Swaps in a minibinder against a Flavobacterium DUF4907 protein

The target is a DUF4907 domain-containing protein from Flavobacterium.

Target sequence: MFLFVSCNKAESFKVQSLKTNSGWGYTISKDDKIIIKQTVIPVISDNKSFKTEKEALSVGNLVLQKLKDDLSPTVTKKDLFLLAIKT

Starting binder: NNNYSEAISENYLQQYESLAKRGEDKAILELASEYVKSPDRDTKVATKFIGSALLGKRIELARELIEIFKIFRGLYLDEFEKELEELIKKRNQ

In silico complex, binder last:
Amino acid sequence: MFLFVSCNKAESFKVQSLKTNSGWGYTISKDDKIIIKQTVIPVISDNKSFKTEKEALSVGNLVLQKLKDDLSPTVTKKDLFLLAIKT
Amino acid sequence: NNNYSEAISENYLQQYESLAKRGEDKAILELASEYVKSPDRDTKVATKFIGSALLGKRIELARELIEIFKIFRGLYLDEFEKELEELIKKRNQ
Repeated sequence: MFLFVSCNKAESFKVQSLKTNSGWGYTISKDDKIIIKQTVIPVISDNKSFKTEKEALSVGNLVLQKLKDDLSPTVTKKDLFLLAIKT
Repeated sequence: NNNYSEAISENYLQQYESLAKRGEDKAILELASEYVKSPDRDTKVATKFIGSALLGKRIELARELIEIFKIFRGLYLDEFEKELEELIKKRNQ
């Protein structure tokens, strides 16, 4: 098998959506334990959840990617713009 | 290295800072309650949650955060409770 094997292949991460009162959020689990949960869109002026499940998962996957790449796992306004998150 | 504690703490501190700027105390308490369950929870982050609430003079928020985080080993609650009492005295004057 010639698929690239990275150091994060041995890790059991899962990004899942969750329904909130005002929309959608996400969780990131490692080895079946939630390590990050976010129910409010970061860096915006409103206290609102993501409008769709797809948007929440997009941001959750970005945060996981940053975590795995040893980058700051925070979300910027640029990130939201590039992911087309409706705010 | 697969230790993600510092990065996870950084994510929660960003979430807290965003909510605190808008005065969203209920969401802050929900965030804190989730953080205390995290396997990567850290006393330094709890200290920043409580300290920022006290600095912002958010009396009810600070009291609730102290209650949520008092199960942490090594958190020095006497100083936080003293600061909270001083804020309550000033508000009543």

Nothing here was measured; all structures and outcomes are computed predictions.

The first variant is A7L+Q14L, in the binder's first helix. Ala7 rests against target Pro73, while Gln14 touches target Thr74 and hydrogen-bonds to the Val75 backbone. Binding-wise, this variant is predicted to be severely impaired. The complex cannot be modelled reliably, but leucine may fit poorly at position 7, and its side chain cannot replace glutamine's hydrogen bond.

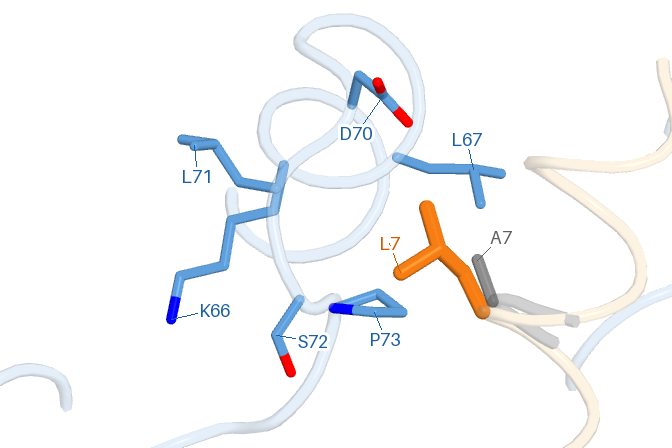
A7L overlaid on the earlier pose, with the old side chain gray, the new one orange and target residues, including Leu67 and Pro73, blue. Each close-up shows one of several predicted models, with close polar atoms joined by dashes; the description keeps to bonds found in a majority of the models.

Y4L+Q14Y changes Gln14 along with Tyr4, a first-helix residue that lies against target Phe13, Lys30 and Leu67 and hydrogen-bonds to Glu11. Adding these swaps should make binding much weaker. The new contacts are uncertain; leucine probably covers less of that patch than an aromatic ring, though Tyr14 may share the blame.

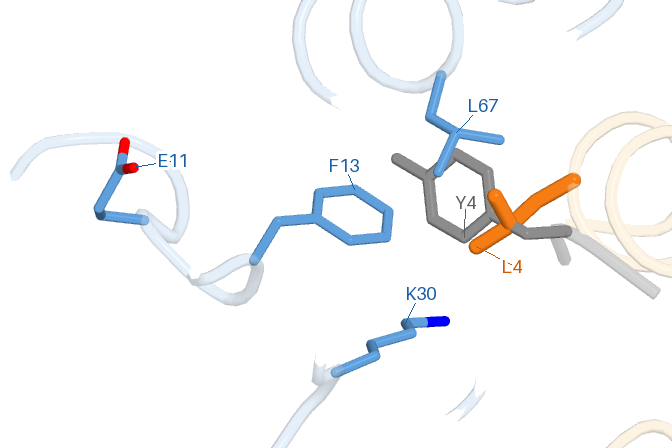
Y4L beside target Glu11, Phe13, Lys30 and Leu67.

Y12E+R22E alters two first-helix residues. Tyr12 touches target Ile36 and bonds to the Lys37 backbone; Arg22 bonds to the target backbone at Ile44 and Ser45, beside Asp46. This binder is expected to stick far worse than the running best. No dependable pose emerges, but glutamate cannot donate hydrogen bonds, and target Asp46 might repel it.

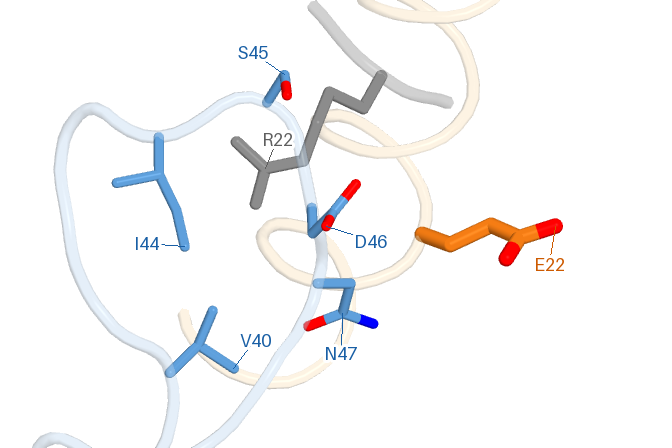
R22E overlaid on the earlier pose, near target Ile44, Ser45 and Asp46.

N2Y+E24D changes binder loop residues that hydrogen-bond to the target, Asn2 to Glu11 and Glu24 to Asn47. The variant is predicted to be a much weaker binder than the running best. Its placement is unresolved; tyrosine may be too bulky, or aspartate too short.

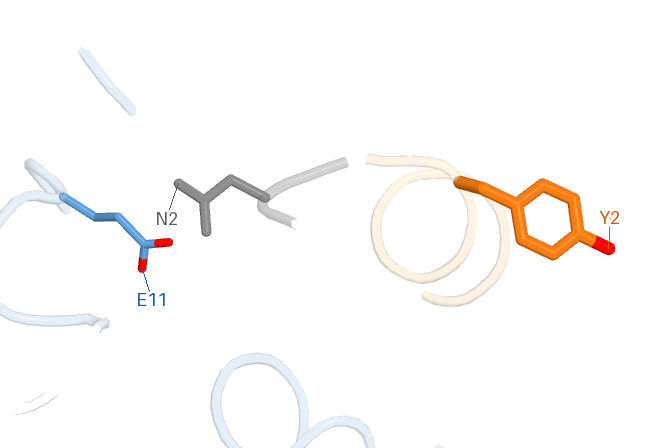
N2Y overlaid on the earlier pose, near target Glu11.

A7F+E10S replaces Ala7, beside target Pro73, and first-helix Glu10, which bonds to target Ser72 and touches Thr74. With these swaps, the modelled binder holds the target less firmly. Without a trustworthy pose, a poorly seated ring and serine's shorter reach are only possibilities.

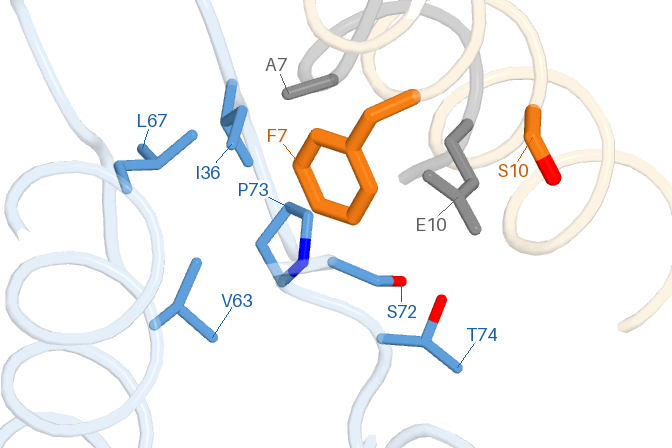
A7F+E10S near target Leu67, Ser72, Pro73 and Thr74.

Y12I+P39A changes Tyr12, over target Ile36, and the binder's loop residue Pro39, against target Lys33 and Ile35. Predicted binding is greatly impaired. The geometry is uncertain, but isoleucine lacks tyrosine's ring and hydroxyl, and alanine may loosen the loop.

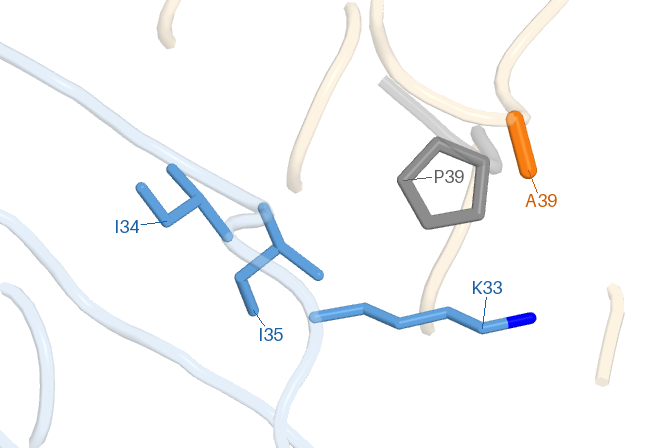
P39A overlaid on the earlier pose, near target Lys33, Ile34 and Ile35.

N2T+F49L replaces Asn2, partner of target Glu11, and Phe49, which sits in the binder's third helix without lasting target contact. Adding this pair should make binding much tighter, and it becomes the running best. Thr2 makes a backbone hydrogen bond with target Glu11, while binder Glu10 stops touching target Thr74. These contacts do not explain the gain; Leu49 might help the binder's own packing.

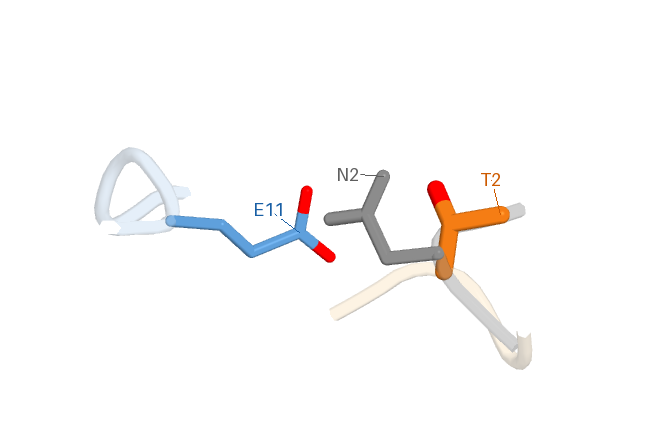
N2T beside target Glu11.

On this new background, Y12R+E24D changes Tyr12, still bonded to the target's Lys37 backbone, and Glu24, against target Asn47. The binder bearing them is predicted to stick far worse than the running best. No clear pose results. Arginine can donate hydrogen bonds, but may be a poor substitute for a ring over target Ile36.

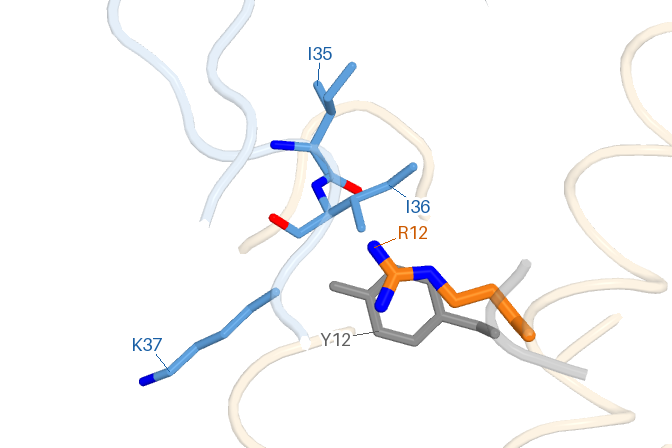
Y12R overlaid on the earlier pose, near target Ile35, Ile36 and Lys37.

Y4M+N11I replaces Tyr4, on the patch around target Phe13, and first-helix Asn11, which touches target Ile36 and bonds to the Pro73 backbone. This variant is computed to be a far weaker binder. Its contacts cannot be assigned, but both swaps remove hydrogen-bonding groups, for which hydrophobic side chains apparently do not compensate.

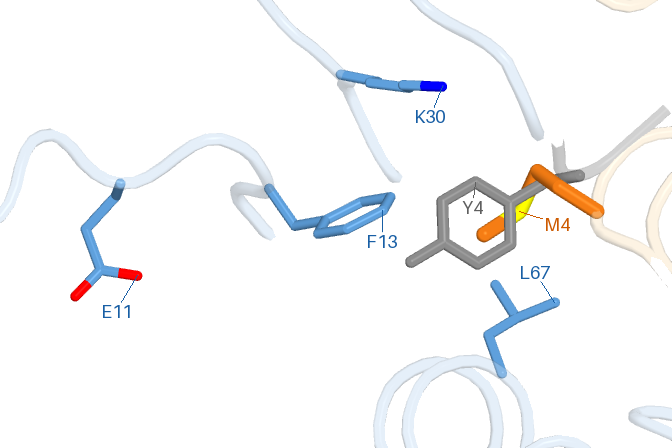
Y4M beside target Glu11, Phe13, Lys30 and Leu67.

L19F+E34D alters first-helix Leu19, which now just grazes target Asn47, and second-helix Glu34, which forms a salt bridge with target Lys37. With these swaps, the binder is expected to hold more firmly, and both carry forward. Phe19 lies against target Val40 and Asn47, and Asp34 keeps the bridge. Binder Tyr12, Gln15 and Ser18 gain hydrogen bonds to the target's Ile35 backbone, Gln38 and Asn47, respectively. Either swap could be helping the first helix settle.

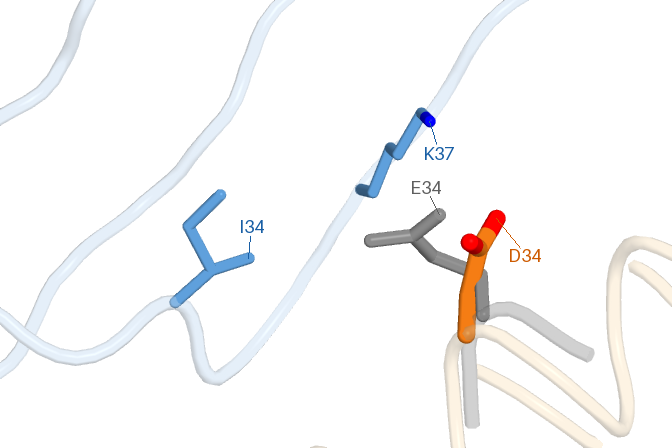
E34D beside target Ile34 and Lys37.

E10K+Y12G replaces Glu10, bonded to target Ser72, and Tyr12, now bonded to the target backbone at Ile35 and Lys37. In binding terms, the modelled variant is badly impaired. It has no reliable pose; glycine removes the whole side chain and may destabilize the helix, while the charge reversal could add to the loss.

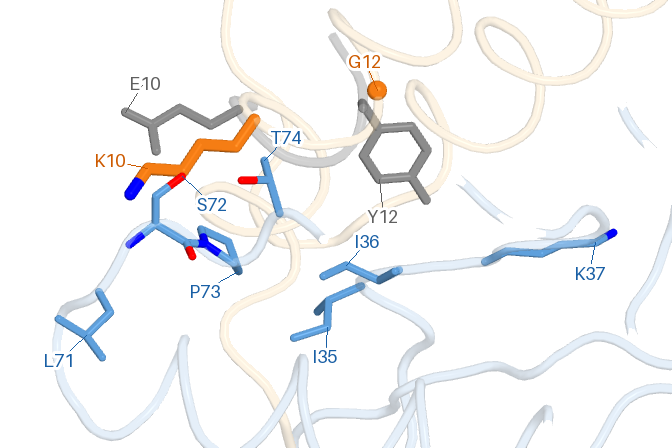
E10K+Y12G overlaid on the earlier pose, near target Ile35, Ile36, Lys37 and Ser72.

Y4E+N11R puts charges in place of Tyr4, against target Phe13 and Leu67, and Asn11, against target Ile36. These swaps should weaken binding greatly. The arrangement is uncertain, but burying charges against those nonpolar residues is probably costly.

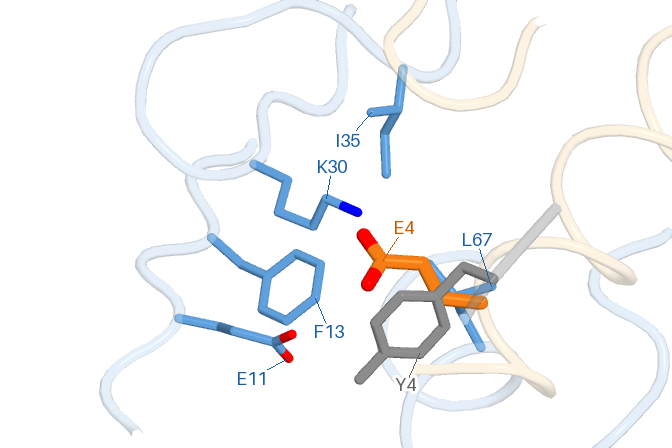
Y4E overlaid on the earlier pose, near target Glu11, Phe13, Lys30 and Leu67.

A7R+F19Y changes Ala7, on target Pro73, and Phe19, on target Val40 and Asn47. This binder is predicted to stick about as well as the running best, so neither swap is kept. Arg7 reaches target Leu67, Leu71 and Pro73 and forms a salt bridge and backbone bond with Asp70; Tyr19 adds a bond to target Thr39. The cost of immobilizing arginine and stripping water from polar groups may cancel these gains.

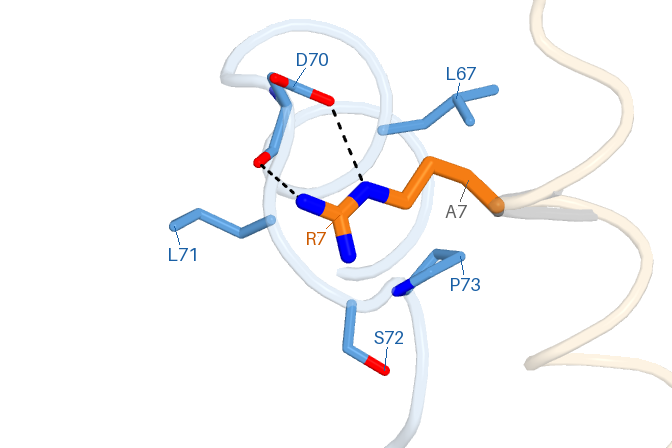
A7R beside target Leu67, Asp70, Leu71 and Pro73.

F19L+D40N restores leucine where Phe19 meets target Val40 and Asn47, and neutralizes loop residue Asp40, which is salt-bridged to target Lys30. The variant is a stronger binder in the prediction and becomes the running best. Leu19 touches target Val40, and Asn40 bonds to the target's Ile35 backbone, although binder Gln15 and Ser18 lose their bonds to target Gln38 and Asn47. An amide, able to donate a hydrogen bond, may suit this strand better than an acid, but neither swap is tested alone.

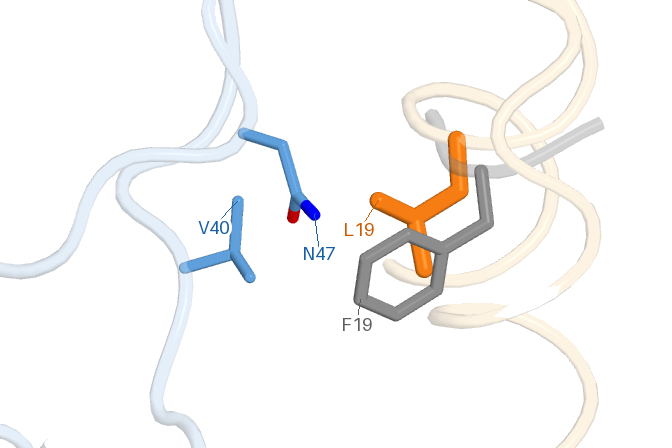
F19L beside target Val40 and Asn47.

Y4R+E10K replaces Tyr4, nestled among target Glu11, Phe13, Lys30 and Leu67, and Glu10, bonded to target Ser72. With this pair, the binder is expected to hold far less firmly. Arg4 keeps contact with target Phe13 but brings positive charge near Lys30. Lys10 only brushes target Ser72 and Thr74, and binder Asn40 loses its backbone bond. Lost aromatic packing would fit every swap at position 4, with repulsion a likely extra cost here.

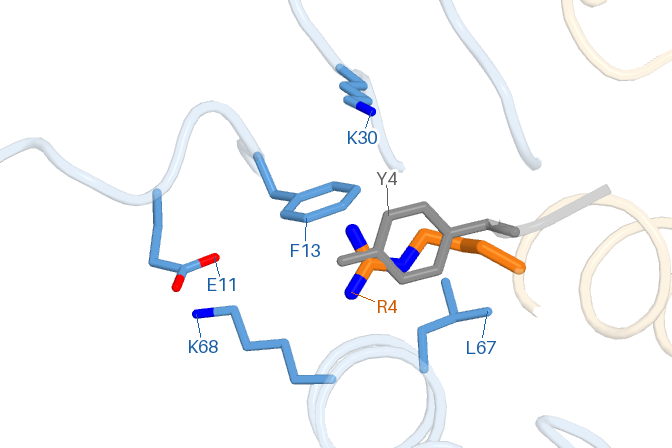
Y4R beside target Glu11, Phe13, Lys30 and Leu67.

N1Q+D34K changes the binder's terminal Asn1, which scarcely reaches target Asp70, and Asp34, paired with target Lys37. Computed binding is sharply impaired. No pose is secure, but turning a salt bridge into a meeting of two lysines is the likelier cause.

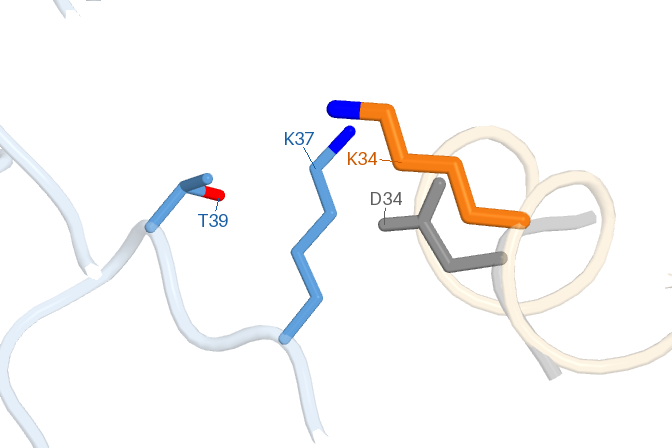
D34K overlaid on the earlier pose, near target Lys37 and Thr39.

The best design overall carries N2T+E34D+D40N+F49L, with position 19 back at leucine. It is predicted to bind far better than the start, through a confidently modelled interface.

Final binder: NTNYSEAISENYLQQYESLAKRGEDKAILELASDYVKSPNRDTKVATKLIGSALLGKRIELARELIEIFKIFRGLYLDEFEKELEELIKKRNQ

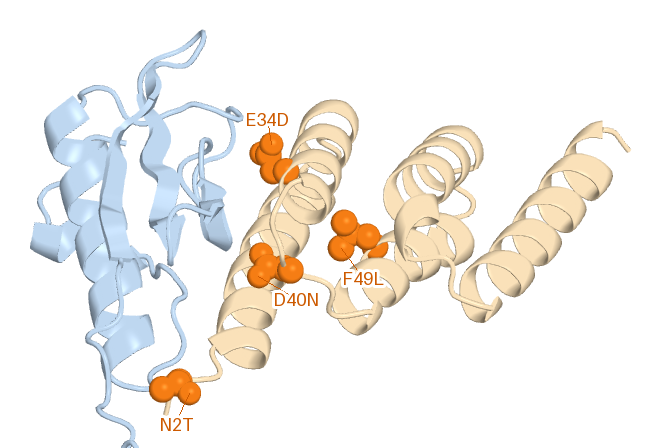
The final complex, with the target pale blue, the binder pale orange and side chains that differ from the start as orange spheres.

The predictions favor a binder whose first helix combines nonpolar packing with hydrogen bonds to the target's backbone. Tyrosine suits position 4, over target Phe13 and Leu67, and position 12, along target Ile35 to Lys37. Binder Ala7, Ile8, Leu19 and Pro39 supply further nonpolar contact, while the polar Asn11, Gln14, Gln15, Ser18 and Arg22 engage the target backbone. The favored design also has glutamates at 10 and 24, an acid at 34 facing target Lys37 and an amide at 40 beside target Ile35, along with Thr2 and Leu49, which arrive together.

Since all swaps come in pairs, individual effects remain inferences. Still, the predictions argue against replacing either tyrosine, removing side chains that bond to the target backbone, or reversing the charges at binder positions 10, 22 and 34. Extra contacts alone, as with A7R+F19Y, need not improve predicted binding.